RPA-interacting protein sets a binder a problem of mixed chemistry. The site considered here is largely helical, with leucines and other greasy side chains lying among acids and arginines, so a partner has to cover nonpolar surface while accommodating charges of both signs. All structures and outcomes below come from computation, and none has been measured.

The target sequence: MEAPLQRHRARYKSPGGPPWRETYRTRCLERLRSSRAKLLERYRRAGDGARPGPAPGALLVQEVMEQEWRELRDSLPGPRGQEPLEQMPEDPDELAVLEEIQQELILQEQLVIEEYERSLKFDEECLNAMLEGLDATDRIICPVCRKNNLTVKTHMVCCQCGLYISTQDMTEGKLRSLLESTVTEHSQRCFHSPEFTVTSGMEEETSLLMSCPVCDSWTILL

The starting design, a 65-residue minibinder that meets the target with two helices: SRLRRAVKRRLRRLFRAIRRQLEEELFEEYYENGMEDYLEEVSRRLWWIMYRPIIFVRKILEARQ

Predicted complex (target, then binder):
Amino acid sequence: MEAPLQRHRARYKSPGGPPWRETYRTRCLERLRSSRAKLLERYRRAGDGARPGPAPGALLVQEVMEQEWRELRDSLPGPRGQEPLEQMPEDPDELAVLEEIQQELILQEQLVIEEYERSLKFDEECLNAMLEGLDATDRIICPVCRKNNLTVKTHMVCCQCGLYISTQDMTEGKLRSLLESTVTEHSQRCFHSPEFTVTSGMEEETSLLMSCPVCDSWTILL
Amino acid sequence: SRLRRAVKRRLRRLFRAIRRQLEEELFEEYYENGMEDYLEEVSRRLWWIMYRPIIFVRKILEARQ
Repeated sequence: MEAPLQRHRARYKSPGGPPWRETYRTRCLERLRSSRAKLLERYRRAGDGARPGPAPGALLVQEVMEQEWRELRDSLPGPRGQEPLEQMPEDPDELAVLEEIQQELILQEQLVIEEYERSLKFDEECLNAMLEGLDATDRIICPVCRKNNLTVKTHMVCCQCGLYISTQDMTEGKLRSLLESTVTEHSQRCFHSPEFTVTSGMEEETSLLMSCPVCDSWTILL
Repeated sequence: SRLRRAVKRRLRRLFRAIRRQLEEELFEEYYENGMEDYLEEVSRRLWWIMYRPIIFVRKILEARQ
């Protein structure tokens, strides 16, 4: 049972780090999260065209850390002559904590950017699929995945996304007319986007369902 | 062929403009829903908005053949 009396001289030796660590970290993460619109706006400006891209954290992280550090300093009442401009700690352990937090924020910023880029890529692929239909092919885009074409046979409709619906006497013309009329009917009574899902019935029967989460309507198409 | 390329280029331009407008309009509504849900809603509405104009254009192009 040892009494570690020497802890008084090393107030930063604990793995938890400086007393401000969790408050500062949490405030930085929250500010970064609440500033996602600004982040995306800066990303769009920087990425117009090719992007050797700004350095990691150059979009928002540095600004977030500087602002929250300034606010942390201002919340500490005391003599103002005790700290230099920007109030950077001189303790190597405190500097290491700041670097660790910076890397965490950079990761969070990159995750947002990567989600945005994946969304853009998905939408461009969907657009490309729709525009391929203008080349005089009689393609029907799967309304469930919005990316792949439906394969239509007399006895089934399927998509490589996993959609499989048993049918009778189906043709591409019949299916296109069915989808078009169902969509048109919904648009006459609701301005909001419907959703398309596949439901399972008894004995491996599956159906294509169109529903609207706003007006609570639903229709079984196949 | 030249007409189809011109139409595709205009539709791409329209698509990107609409996506940008949706990004701005939906961000305030979906601020607390997280980035994934926000982007998914943008994509879903964009597809819905573009679906009918593209079908209309296709029918016009087919009629001109």

Each trial mutates the reference, meaning the best design so far, and is compared with it.

## Trial 1: Position 59

What does K59R do to a binder lysine that only grazes the target's E180? Predicted binding hardly moves, and the starting design remains the reference. Arginine keeps both the positive charge and the marginal contact.

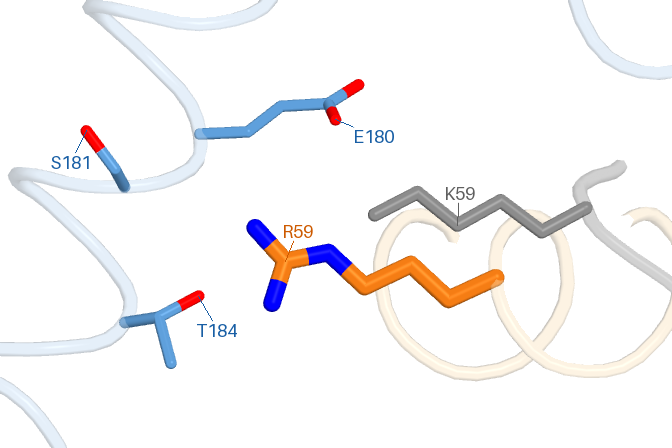
K59R near the target's E180, S181 and T184, with the old side chain in gray, the new one in orange and target residues in blue. Each close-up shows one of several predicted models, with close polar atoms joined by dashes; some don't hold up in repeat predictions, and the text doesn't count them.

## Trial 2: Positions 12, 19 and 54

What happens with R12V, R19M and I54L together? The binder's R12 pairs with the target's E124, hydrogen-bonds to N128 and lies against L127 and L131. Its R19 engages the target's S119, L120 and D123, and its I54 touches M130.

Predicted binding is about level, so the reference stays. The polar links of both arginines disappear, but the binder shifts and its F15 reaches the target's C126 and M130, which may compensate.

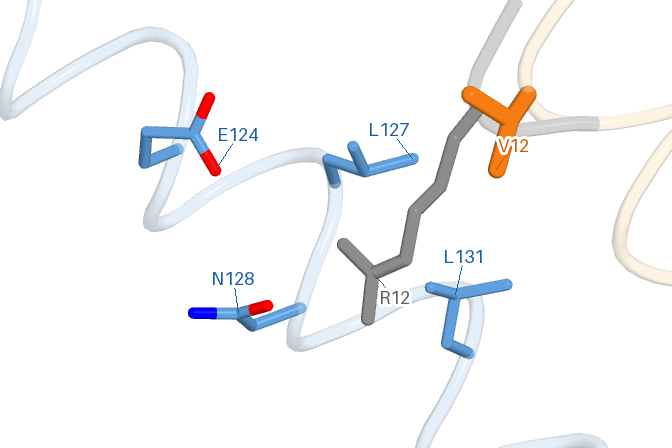
R12V beside the target's E124, L127, N128 and L131.

## Trial 3: Position 51

How does Y51L fare, given that this tyrosine in the binder's second helix rests on the target's V183? It brings no clear predicted change and is not kept. Leucine touches the target's V183 and M130, suggesting that a nonpolar side chain can serve here without a ring or hydroxyl.

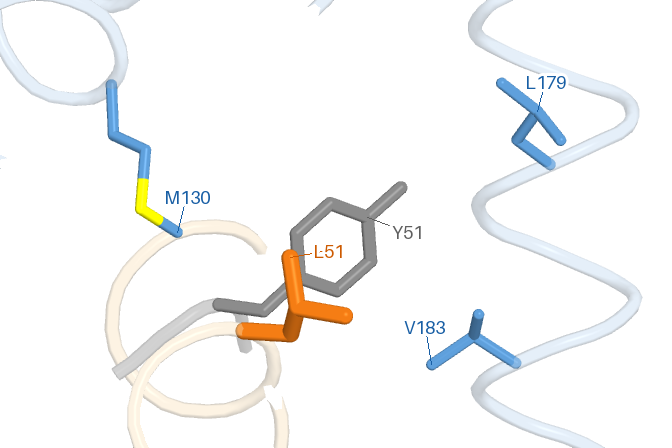
Y51L among the target's M130, L179 and V183.

## Trial 4: Positions 12, 39 and 61

What follows from combining R12Q, L39M and L61M? The binder's R12 spans the target's E124, L127, N128 and L131, its L39 sits against E115, Y116 and S119, and its L61 brushes L134.

The set is predicted to weaken binding and is dropped. Glutamine lacks the arginine's polar links, M39 loses the target's E115, and M61 stays peripheral. Since R12V gave up the same links in a neutral trial, their loss is not a sufficient explanation.

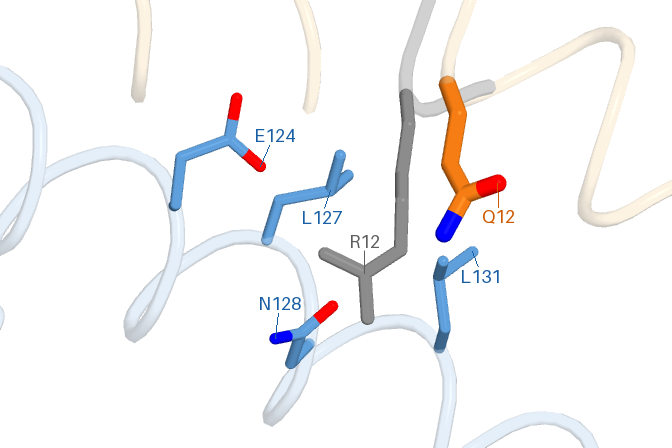
R12Q with the target's E124, L127, N128 and L131.

## Trial 5: Positions 15, 47 and 48

How does the binder respond to F15W, W47E and W48N? Its F15 lies on the target's D123 and L127, its W47 on M130, P143, R146 and F196, and its W48 on V183, H186, S193 and P194.

The result is a predicted loss, leaving the reference in place. W15 keeps the old contacts and adds the target's E124, but E47 finds no stable partner and N48 only skims S187. Uncovering nonpolar surface is a likely cause, though no mutation is isolated here.

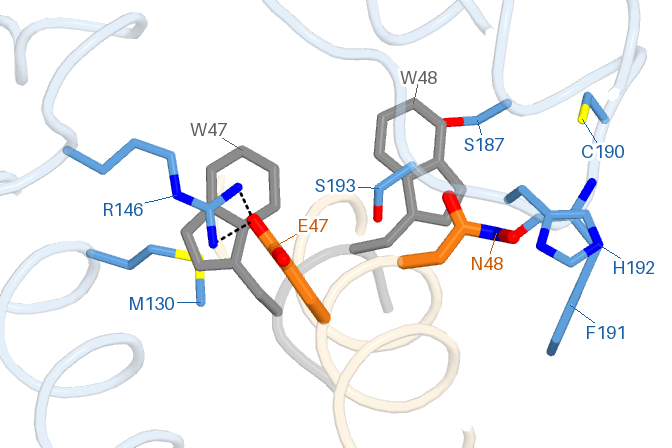
W47E and W48N near the target's M130, R146, S187 and S193.

## Trial 6: Position 47

What does W47F do where the binder's tryptophan meets the target's M130, P143, R146 and F196? It is predicted to strengthen binding, and this design becomes the reference.

Phenylalanine settles against the target's M130, I141 and R146, while the binder's R44 gains a hydrogen bond to the backbone of the target's P194. The smaller ring may fit better and let its neighbors seat themselves.

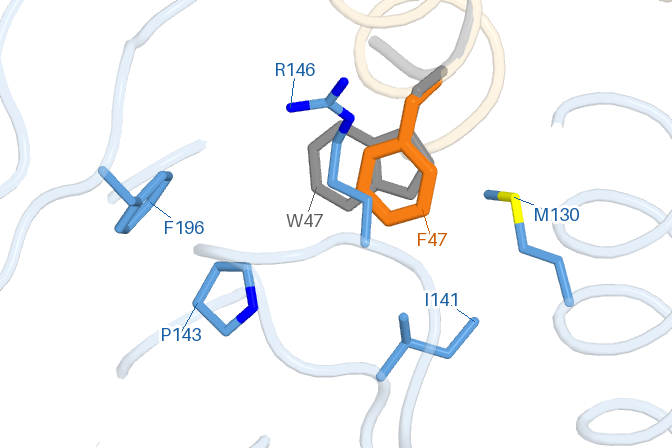
W47F among the target's M130, I141, P143, R146 and F196.

## Trial 7: Positions 15, 44 and 51

What comes of F15Y, R44W and Y51N? The binder's F15 covers the target's D123 and L127. Its R44 lies along the target's R146 and E195 and bonds to the backbone of S193 and P194, while its Y51 touches E180 and V183.

Predicted binding weakens, and the mutations are discarded. Y15 adds a bond to the backbone of the target's D123, but W44 loses R146 and the S193 bond, and N51 scarcely reaches V183. Either loss could contribute.

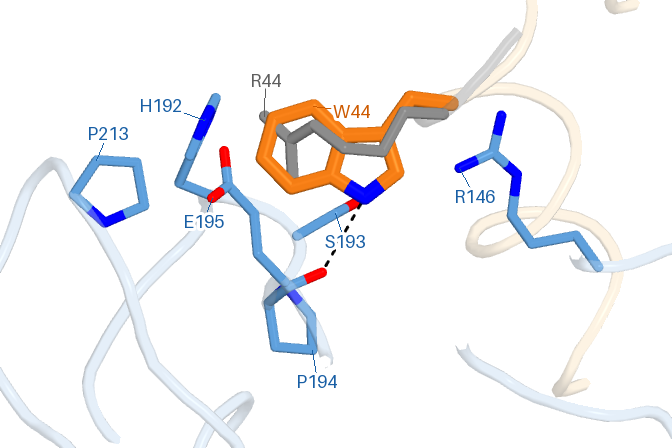
R44W beside the target's R146, S193, P194 and E195.

## Trial 8: Position 35

Does M35I matter, where the binder's methionine nestles against the target's L40, V112 and E115? The prediction is essentially unchanged, as is the reference. The shorter, branched isoleucine holds the target's V112 and E115 without L40, so that extra reach seems dispensable.

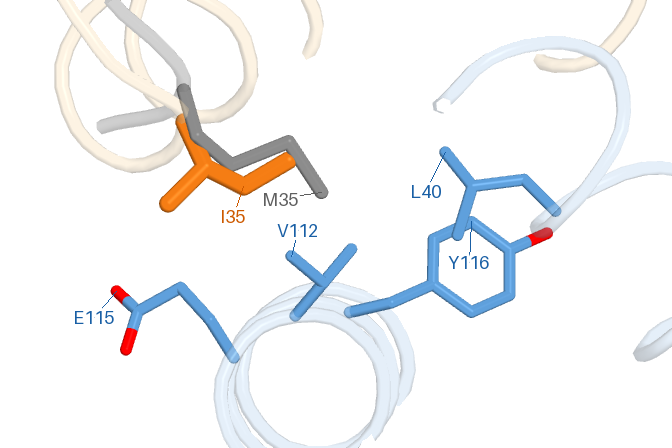
M35I with the target's L40, V112, E115 and Y116.

## Trial 9: Positions 8, 46 and 52

What is the effect of K8R, L46M and R52E? The binder's K8 touches the target's L131 and pairs with D135, its L46 leans on D123, and its R52 hydrogen-bonds to S187.

There is neither a predicted gain nor a loss, so none is kept. R8 adds a bond to the backbone of the target's L131, and E52 bonds to T184 and S187. However, M46 draws back from the target's D123 and the binder's R16 loses its salt bridge to E124, so the changes may cancel.

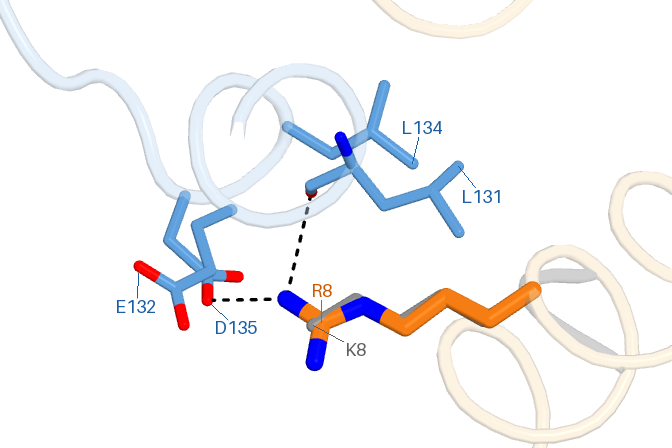
K8R near the target's L131, L134 and D135.

## Trial 10: Position 47

What happens when F47G removes the binder ring that contacts the target's M130, I141 and R146? The predicted loss is large, and F47 stays. Glycine makes only a glancing contact with the target's R146. It probably leaves a hollow over nonpolar surface, and its flexibility may also loosen the helix.

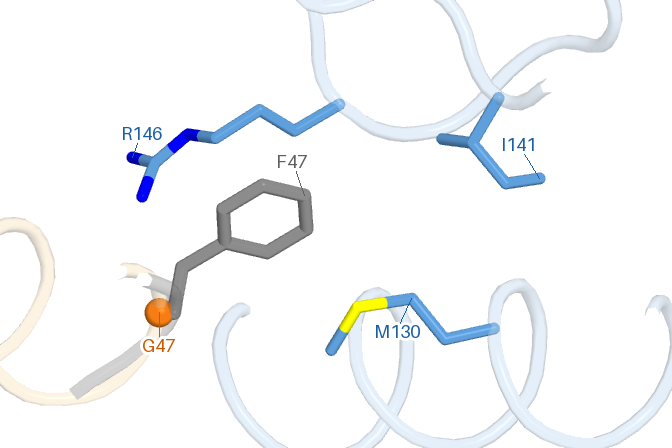
F47G facing the target's M130, I141 and R146.

## Trial 11: Position 48

What does W48N do alone, now that the binder's tryptophan spreads across the target's P143, V183, S193, P194 and F196? It is predicted to weaken binding sharply and is rejected. Asparagine retains only the target's P194. A small polar amide apparently cannot replace a broad ring on this mostly hydrophobic patch.

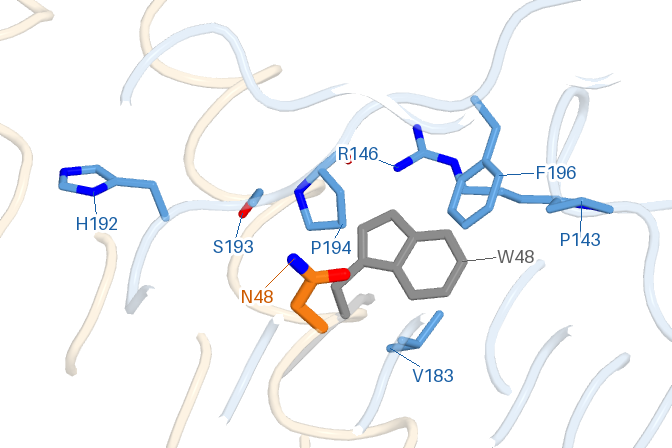
W48N among the target's P143, V183, S193, P194 and F196.

## Trial 12: Position 36

How does E36Y change matters? The binder's glutamate makes a backbone hydrogen bond with the target's E115, which also puts like charges close together.

Predicted binding holds steady, and the reference stands. Tyrosine keeps the bond and removes the charge, suggesting that this repulsion costs little.

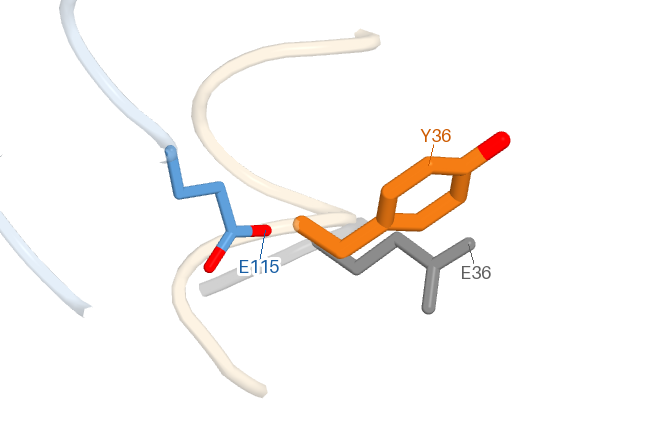
E36Y next to the target's E115.

## Trial 13: Position 20

What about R20Y, where the binder's arginine sits near the similarly charged R44 of the target? It makes little difference to the prediction and is not carried forward. Tyrosine lies against that target arginine, which also gains a salt bridge from the binder's E24. The contacts do not explain why this brings no benefit.

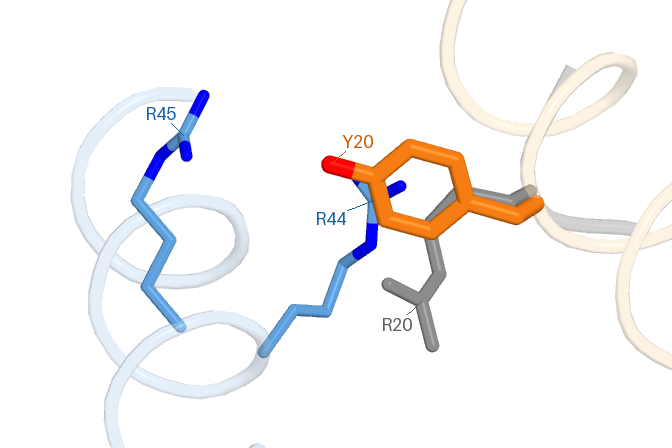
R20Y beside the target's R44 and R45.

## Trial 14: Positions 27, 35 and 36

What do F27E, M35I and E36K do around the turn between the binder's helices? Its F27 rests on the target's R36 and A37, its M35 on L40, V112 and E115, and its E36 adjoins E115.

Together they yield a predicted gain, and all enter the new reference. E27 forms a salt bridge with the target's R36, which also gains contacts from the binder's Y30, N33, I35 and Y38. K36 lies against the target's E115. Better charge matching is a plausible reason. M35I was neutral alone, but the individual shares in this combination are unknown.

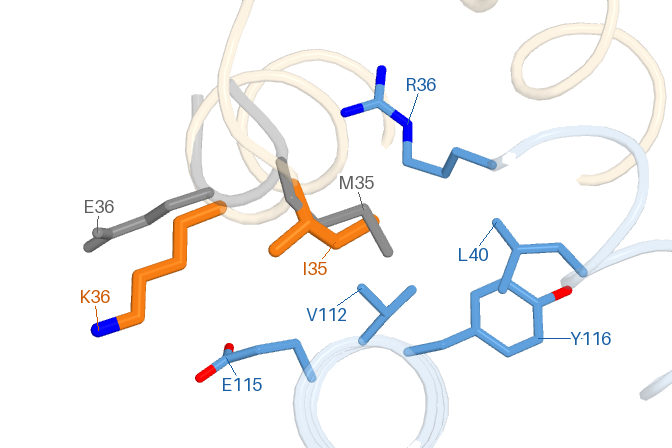
M35I and E36K near the target's R36, V112 and E115.

## Trial 15: Positions 4, 15 and 54

How do R4K, F15H and I54V fare? The binder's R4 bonds to the backbone of the target's L134, its F15 covers D123 and L127, and its I54 meets M130.

Predicted binding is much the same, so the reference is retained. All the replacements preserve these contacts, and K4 adds a salt bridge to the target's D135, perhaps offset by salt bridges lost elsewhere.

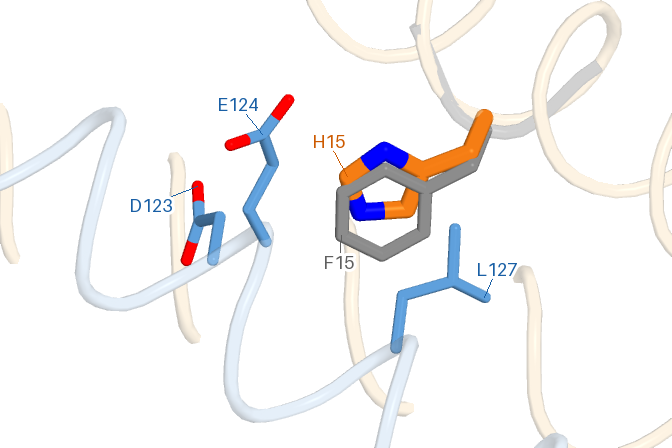
F15H against the target's D123, E124 and L127.

## What the target wants

The best design overall comes from trial 14 and carries F27E, M35I, E36K and W47F. It is predicted to bind far more strongly than the start, with a confidently modelled interface.

Its sequence: SRLRRAVKRRLRRLFRAIRRQLEEELEEEYYENGIKDYLEEVSRRLFWIMYRPIIFVRKILEARQ

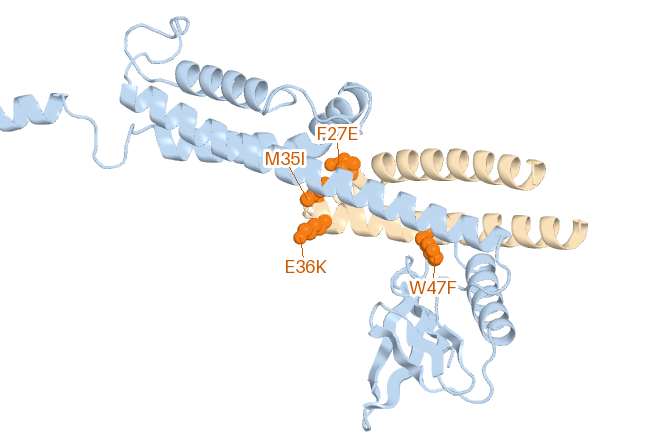
The final complex, with the target in pale blue, the binder in pale orange and side chains that differ from the start as orange spheres.

The predictions favor neighboring aromatic anchors on the binder's second helix. Position 47 does best, among the residues tried, with phenylalanine against the target's M130, I141 and R146. Position 48 favors tryptophan over the target's P143, V183, P194 and F196. Glycine at 47 and asparagine at 48 are the clearest things to avoid.

Near the turn, the favored combination is an acid at binder position 27 facing the target's R36, isoleucine at 35 against V112, and lysine at 36 beside E115. Binder position 51 accepts tyrosine or leucine over the target's V183.

The binder's first helix covers the target's L127 and L131 and offers basic side chains to D123, E124 and D135, with some room for substitution. Adding a polar contact or removing a like-charge pair does not reliably improve predicted binding, so such changes are best judged with the aromatic anchors kept in place.